The target is malonate decarboxylase acyl carrier protein from Lentisphaerota: MEHLEYEFREAGGETKARQSYVLTGVVASGNLEVLMQPKNLEGGCRFVIDTAAKGFAASWQAVLMDFMARFRPANLLVEINDHAASPAVVSLRLDQAYELLTGK

The starting design is a 77-residue minibinder: HNKKEKEKRKMIKKILKTLEDDIKFIIRKYFEKLKDAFESEEGPTLEKVLSITISSPSLLLIRISNAIIGIYEALNQ

Backbone model:
């Protein structure tokens, strides 16, 4: 088990949430659970990750940077419980959660 | 002891619900990407269409395979 935290600050980002939080996914083989919610982080976003797979910090950073570049969210707290999901599955879950949260 | 069996069923239901939602999401995004490619100013390029055509089935296969493994593991706990 490894615990990772990432913070991103992007100028001009925006998140228009339609609900107070989204919880989606499941902690099972090759999968993850994501809790995503608005949080006053002075425009920033924070990701808190508990993962069953050690040594993938660079891969997590790359996946999260891609998510940030595509959606440019702001004031978002994302808590992840991961059971060795691949980068494609992580991106899928994040995109799904963001779409549910924002109604897009 | 009945509690353990209820928890197994809850886990399997959650795996199946997550799989259902993922399949719907992947399929919808696939068709959205194809539509965007055909409506773009450049139109659909071979590289763009191949990338879209391969990526969604691959992701579906990953999700289905992992769900089967997850169910097997839940049943054998």
């Amino acid at each position: 088990m490894e615990h990772l935290e990432y913070e991103f600050r992007e100028a001009g980002g925006e998140t228009k949430a339609r609900q107070s939080y989204v919880l989606t996914g499941v902690v099972a083989s090759g999968n993850l659970e994501v809790l995503m919610q608005p949080k006053n982080l002075e425009g920033g976003c924070r990701f808190v990750i508990d993962t069953a797979a050690k040594g993938f910090a660079a891969s997590w950073q790359a996946v999260l940077m891609d998510f940030m570049a595509r959606f440019r969210p702001a004031n978002l707290l994302v808590e992840i419980n991961d059971h060795a999901a691949s980068p494609a599955v992580v991106s899928l879950r994040l995109d799904q959660a963001y779409e549910l949260l924002t109604g897009k | 002891h009945n509690k353990k069996e209820k928890e197994k069923r809850k886990m399997i239901k959650k795996i199946l619900k997550t799989l259902e939602d993922d399949i719907k999401f992947i399929i919808r995004k696939y068709f959205e990407k194809l539509k965007d490619a055909f409506e773009s100013e450049e139109g659909p390029t071979l590289e763009k269409v191949l990338s879209i055509t391969i990526s969604s089935p691959s992701l579906l296969l990953i999700r289905i395979s992992n769900a089967i493994i997850g169910i097997y593991e839940a049943l054998n706990q």

The site pairs a target helix, carrying A88, V89, L92, R93, D95, Q96 and E99, with a stretch of loop and strand from G25 to E33. Binder helix 1 reaches from target V26 to E99, while helix 2 meets target A88, V89, L92 and G30. Every structure and outcome here is computed by a structural model, so the effects are plausible but untested.

Round 1 makes the mutation E73T in binder helix 2, where the glutamate only grazes target S29. Predicted affinity falls sharply. The threonine has no lasting contact with the target, but losing so faint a touch does not explain so large a drop.

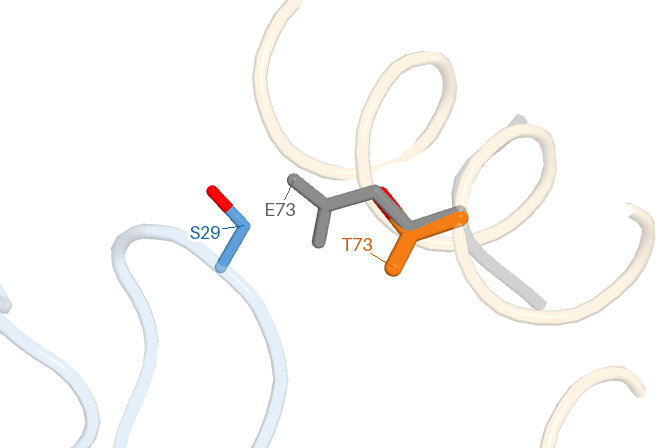
E73T beside target S29, with the old side chain in gray, the new one in orange and the target in blue. Dashes in these pictures mark polar contacts in a single prediction; only those that persist from model to model count as bonds in the text.

Round 2 tries L59Q, replacing a helix 2 leucine that rests on target A88 and L92. Predicted binding is much weaker. Glutamine hardly reaches either residue, and binder D22 slips off L92, though binder T18 gains a hydrogen bond to the target's G25 backbone. This nonpolar patch probably suits a hydrocarbon better than an amide.

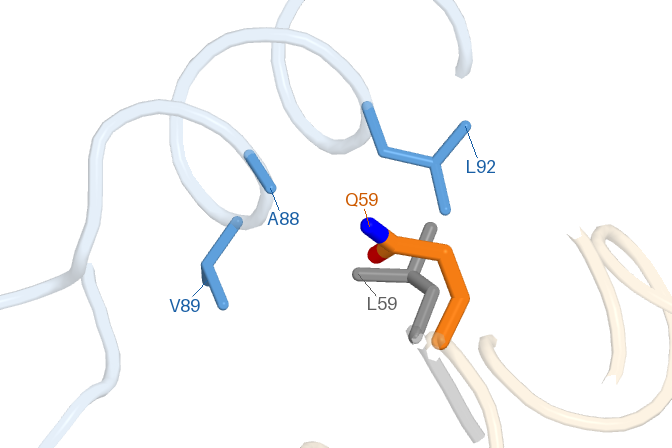
L59Q with target A88, V89 and L92.

Round 3 combines D21S/D22F/I62L. In helix 1, D22 lies against target L92, forms a salt bridge with R93 and hydrogen-bonds to Q96; binder D21 and I62 merely brush target Q96 and V89, respectively. By the model, the variant is far less likely to bind. It has no reliable placement on the target. Losing the salt bridge is a plausible cause, though any of the mutations could contribute.

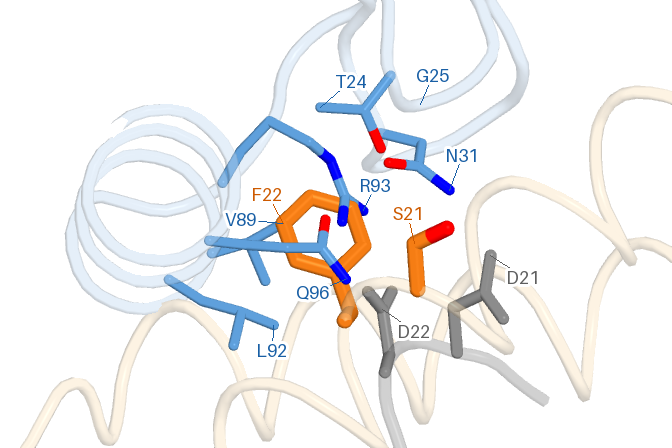
D22F and D21S laid onto the earlier design's pose, near target L92, R93 and Q96.

Round 4 brings R63Q to helix 2, where the arginine leans on target V89 and L92, close to the positive charge of target R93. Predicted affinity rises, and this design becomes the incumbent. Glutamine keeps both packing contacts, so relief of charge repulsion is the likely benefit. Elsewhere, binder T18 gains a hydrogen bond to the target's G25 backbone, while binder D22 lets go of L92 and Q96.

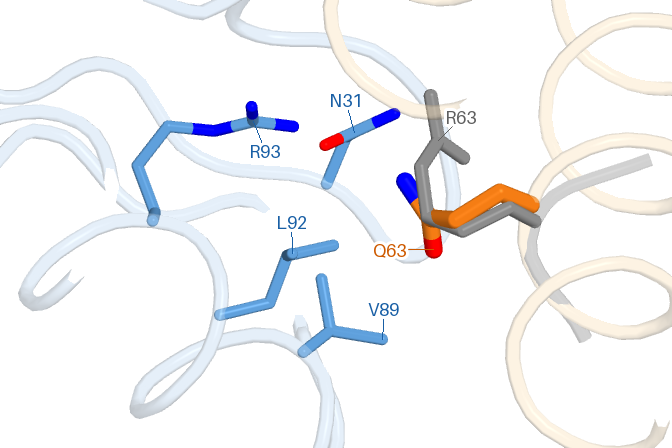
R63Q among target N31, V89, L92 and R93.

Round 5 adds P57I/I62E/S65G, all in helix 2. Of the old residues, only I62 reaches the target, just skimming V89. The combination is predicted to be beneficial and joins R63Q in the incumbent. E62 sits against target V89 and hydrogen-bonds to S86, binder Q63 gains a hydrogen bond to target N31, and binder D22 returns to L92. Glutamate may help by offering both a carbon stem and a polar tip. I57 and G65 stay clear of the target, but their share of the gain cannot be separated out.

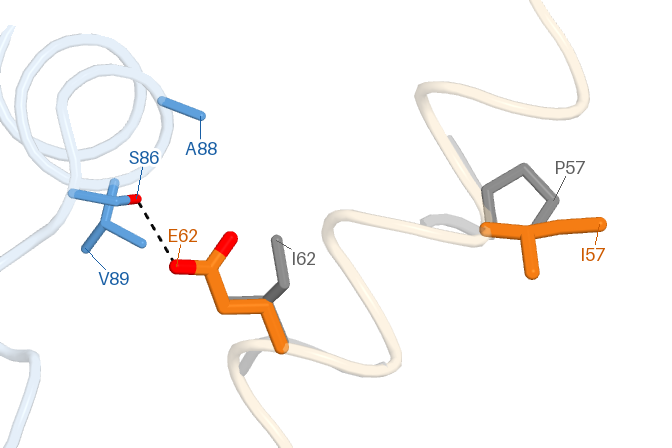
I62E and P57I, with target S86, A88 and V89.

Round 6 tests H1N/T18N/I69A. Binder T18 lies along target G25 and V26, bonding to the G25 backbone; binder I69 grazes target S29, and H1 has no regular partner. The set is predicted to be neutral, and the incumbent stays. N18 keeps the packing but bonds to target R93 instead, perhaps an even trade. A69 still grazes S29, and binder I15 loses target V26.

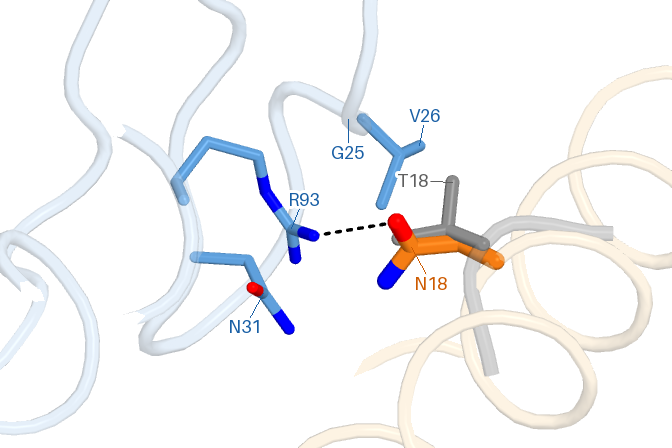
T18N near target G25, V26, N31 and R93.

Round 7 makes K29R/I69A/E73Q. K29, in helix 1, forms a salt bridge with target E99, while the other two lightly touch target S29. Predicted affinity holds about level, and nothing is carried forward. R29 pairs with target D95 instead, though near the like charge of target R70, so one salt bridge seems to stand in for another. The light touches on S29 persist.

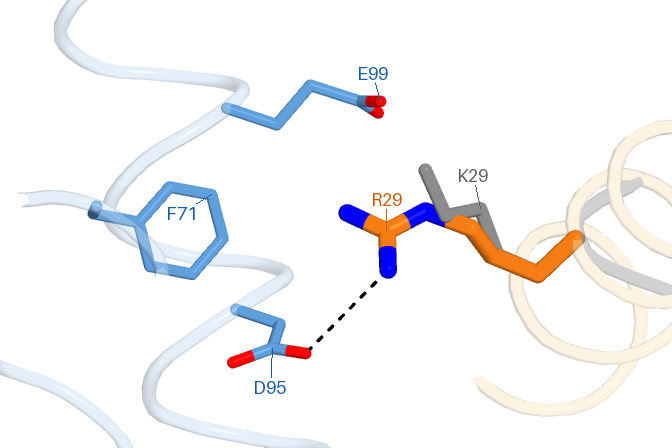
K29R with target F71, D95 and E99.

Round 8 puts L59E over target A88 and L92, where the leucine packs. The variant is predicted to bind more weakly. Glutamate finds no stable contact, binder D22 leaves L92, and binder Q63 loses its bond to target N31. A carboxylate probably prefers water to this greasy surface.

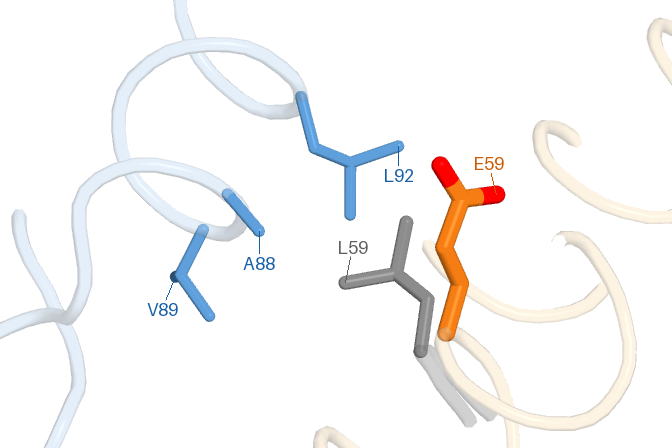
L59E beside target A88, V89 and L92.

Round 9 tries I15L/D22F/E62M. Binder I15 covers target V26 and A28, D22 engages target L92 and R93, and E62 holds target S86 and V89. Predicted affinity falls steeply. F22 lies against V89, L92 and R93 but cannot form the salt bridge, L15 keeps only V26, and M62 scarcely meets its partners. Binder M11 picks up target V26, while binder T18, I26 and L59 each lose an interaction. The added nonpolar contact apparently fails to repay these losses, though no single mutation can be blamed.

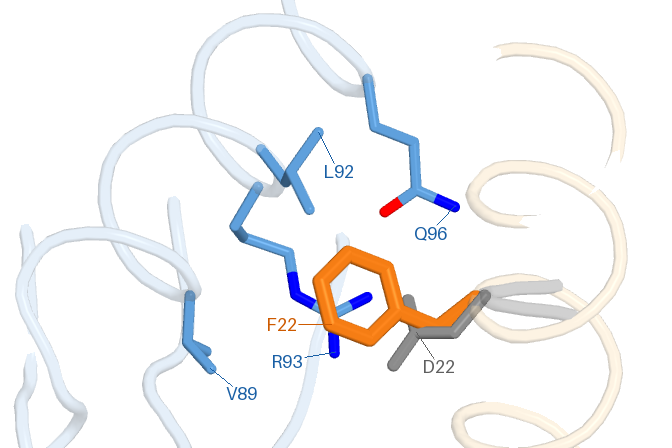
D22F with target V89, L92, R93 and Q96.

Round 10 makes D22W alone, replacing the aspartate that touches target L92 and pairs with R93. The mutation is predicted to be strongly deleterious. The model cannot place this binder with confidence, which suggests that the position needs a negative charge, a small side chain, or both.

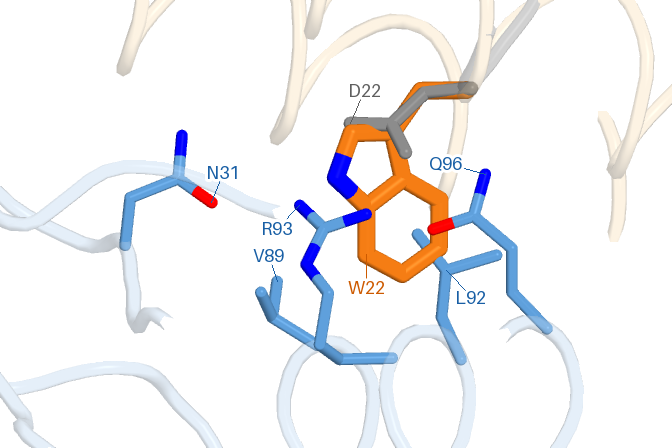
D22W overlaid on the earlier design's pose, near target V89, L92 and R93.

Round 11 revisits the leucine on target A88 and L92 with L59N. Predicted binding is weaker. Asparagine only brushes A88, and binder D22 and Q63 again lose their respective holds on target L92 and N31. With glutamine, glutamate and asparagine all falling short, lost hydrophobic packing is the likeliest common cause.

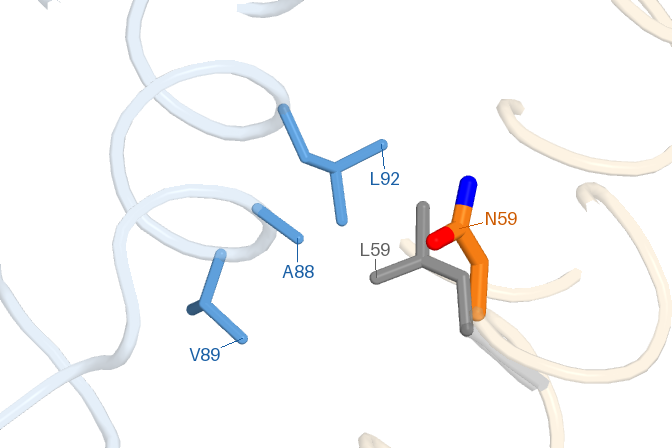
L59N next to target A88, V89 and L92.

Round 12 introduces D21G/N66D/I69V. N66, in helix 2, rests on target G30 and hydrogen-bonds to its backbone; D21 and I69 skim target Q96 and S29, respectively. The model finds this variant less likely to bind. D66 stays on G30 without the hydrogen bond, and binder Q63 loses its bond to target N31, although the G21 backbone gains one to Q96. Aspartate lacks asparagine's hydrogen bond donor, which may account for part of the combined effect.

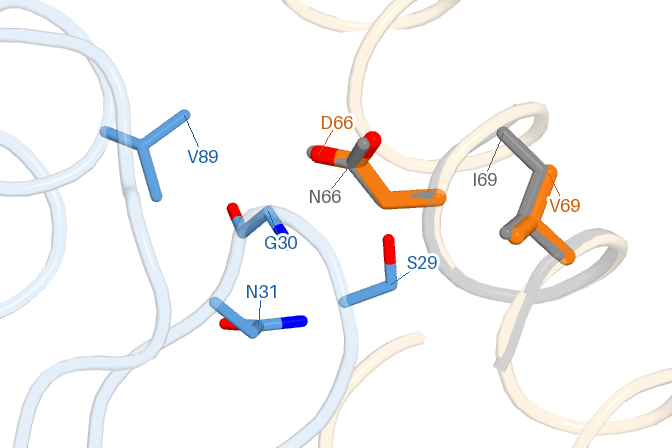
N66D and I69V near target S29, G30 and N31.

Round 13 changes helix 1 with K14F/D22N/F25E. K14 touches target V26 and pairs with E33, D22 meets target L92 and R93, and F25 spreads across target L92, D95, Q96 and E99. Predicted binding is far weaker, and no dependable bound arrangement emerges. Removing the charges of both salt bridges could be responsible, as could putting a glutamate beside the acidic D95 and E99.

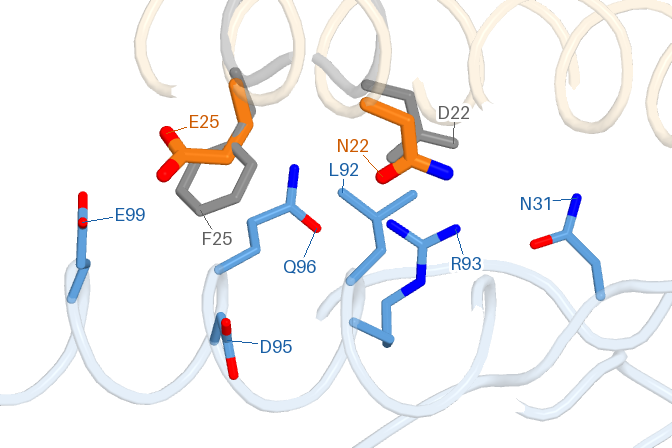
F25E and D22N laid onto the earlier design's pose, with target L92, R93, D95, Q96 and E99.

Round 14 makes only K14L, at the lysine that meets target V26 and E33. Predicted affinity is essentially unchanged, so the incumbent remains. Leucine keeps the V26 contact without the salt bridge, and binder T18 loses its bond to target G25. The pairing with E33 looks dispensable, at least while the packing survives.

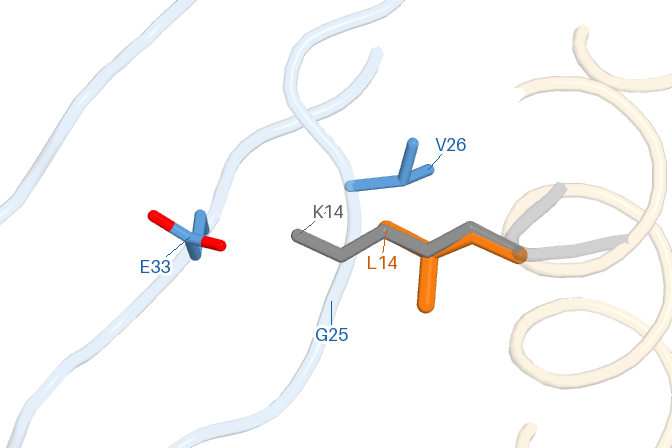
K14L with target G25, V26 and E33.

Round 15 combines K14N/F25R/N66T, altering the lysine at target V26 and E33, the ring on the target helix and the asparagine bonded to target G30. The design is predicted to bind much more weakly. With no convincing placement, there are no contacts to explain why. Both sets that replace F25 fare badly, hinting that the ring matters, but neither isolates it.

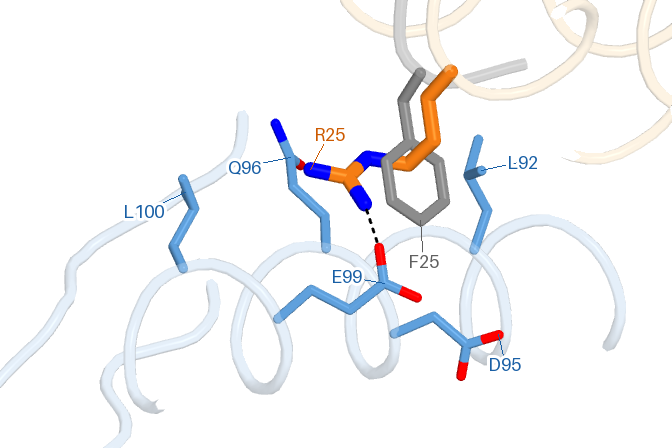
F25R near target L92, D95, Q96 and E99.

Round 16 tests K29H/Q63T/N66Y. K29 pairs with target E99, Q63 bonds to target N31 while touching V89 and L92, and N66 bonds to target G30. The set is predicted to be deleterious. H29 hydrogen-bonds to E99, T63 only just reaches L92, and Y66 covers G30, N31 and V89 without the backbone bond. Binder D22 and E73 gain hydrogen bonds, but binder K14, T18 and E62 each lose an interaction. A shorter residue at 63 beside a bulkier one at 66 may shift how the binder sits.

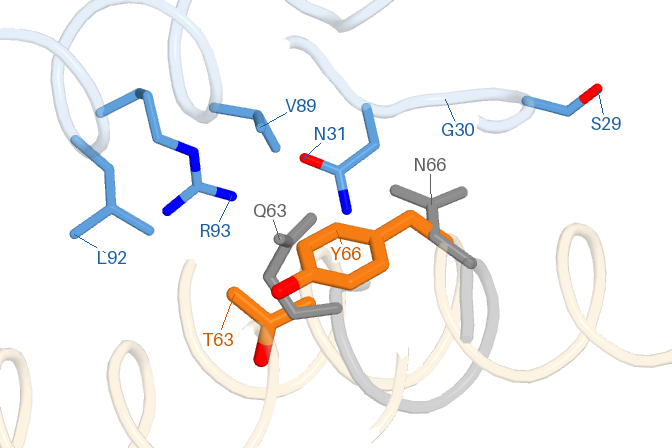
N66Y and Q63T among target G30, N31, V89 and L92.

The best design is the incumbent from round 5, which carries P57I/I62E/R63Q/S65G. It is predicted to bind far more tightly than the start, with a confidently modelled interface.

Its sequence is: HNKKEKEKRKMIKKILKTLEDDIKFIIRKYFEKLKDAFESEEGPTLEKVLSITISSISLLLEQIGNAIIGIYEALNQ

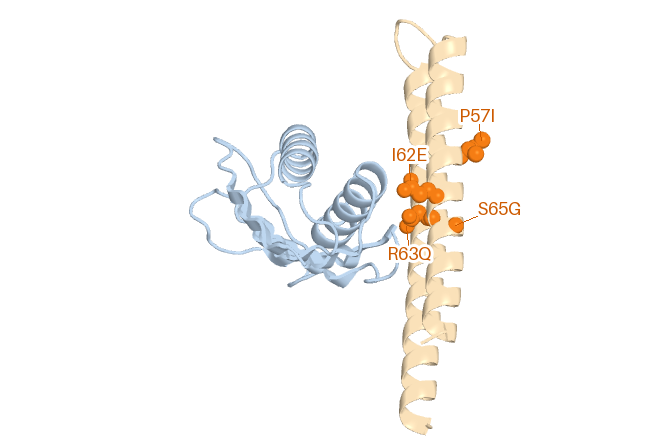
The final complex, with the target in pale blue, the binder in pale orange and side chains that differ from the start as orange spheres.

The predictions favor a binder that covers the target's nonpolar A88, V89 and L92 and surrounds them with matched polar partners. The clearest preferences are for a hydrophobic leucine at binder position 59, a small acidic residue at 22 facing target R93, and a neutral glutamine over arginine at 63. Support for an aromatic F25 on the target helix, E62 bonding to target S86 and N66 bonding to the target's G30 backbone comes only from combined mutations. Binder I15 and T18 cover the target loop around V26, binder I26 adds to the packing on L92, and binder R28 and K29 complement target E99. Position 14 accepts leucine, and 18 and 29 appear to tolerate similar side chains.

By the model, the things to avoid are polar residues at 59, bulky aromatics at 22 and positive charge beside target R93. Threonine at 73 is also strongly disfavored, a reminder that a residue with little contact is not always free to change.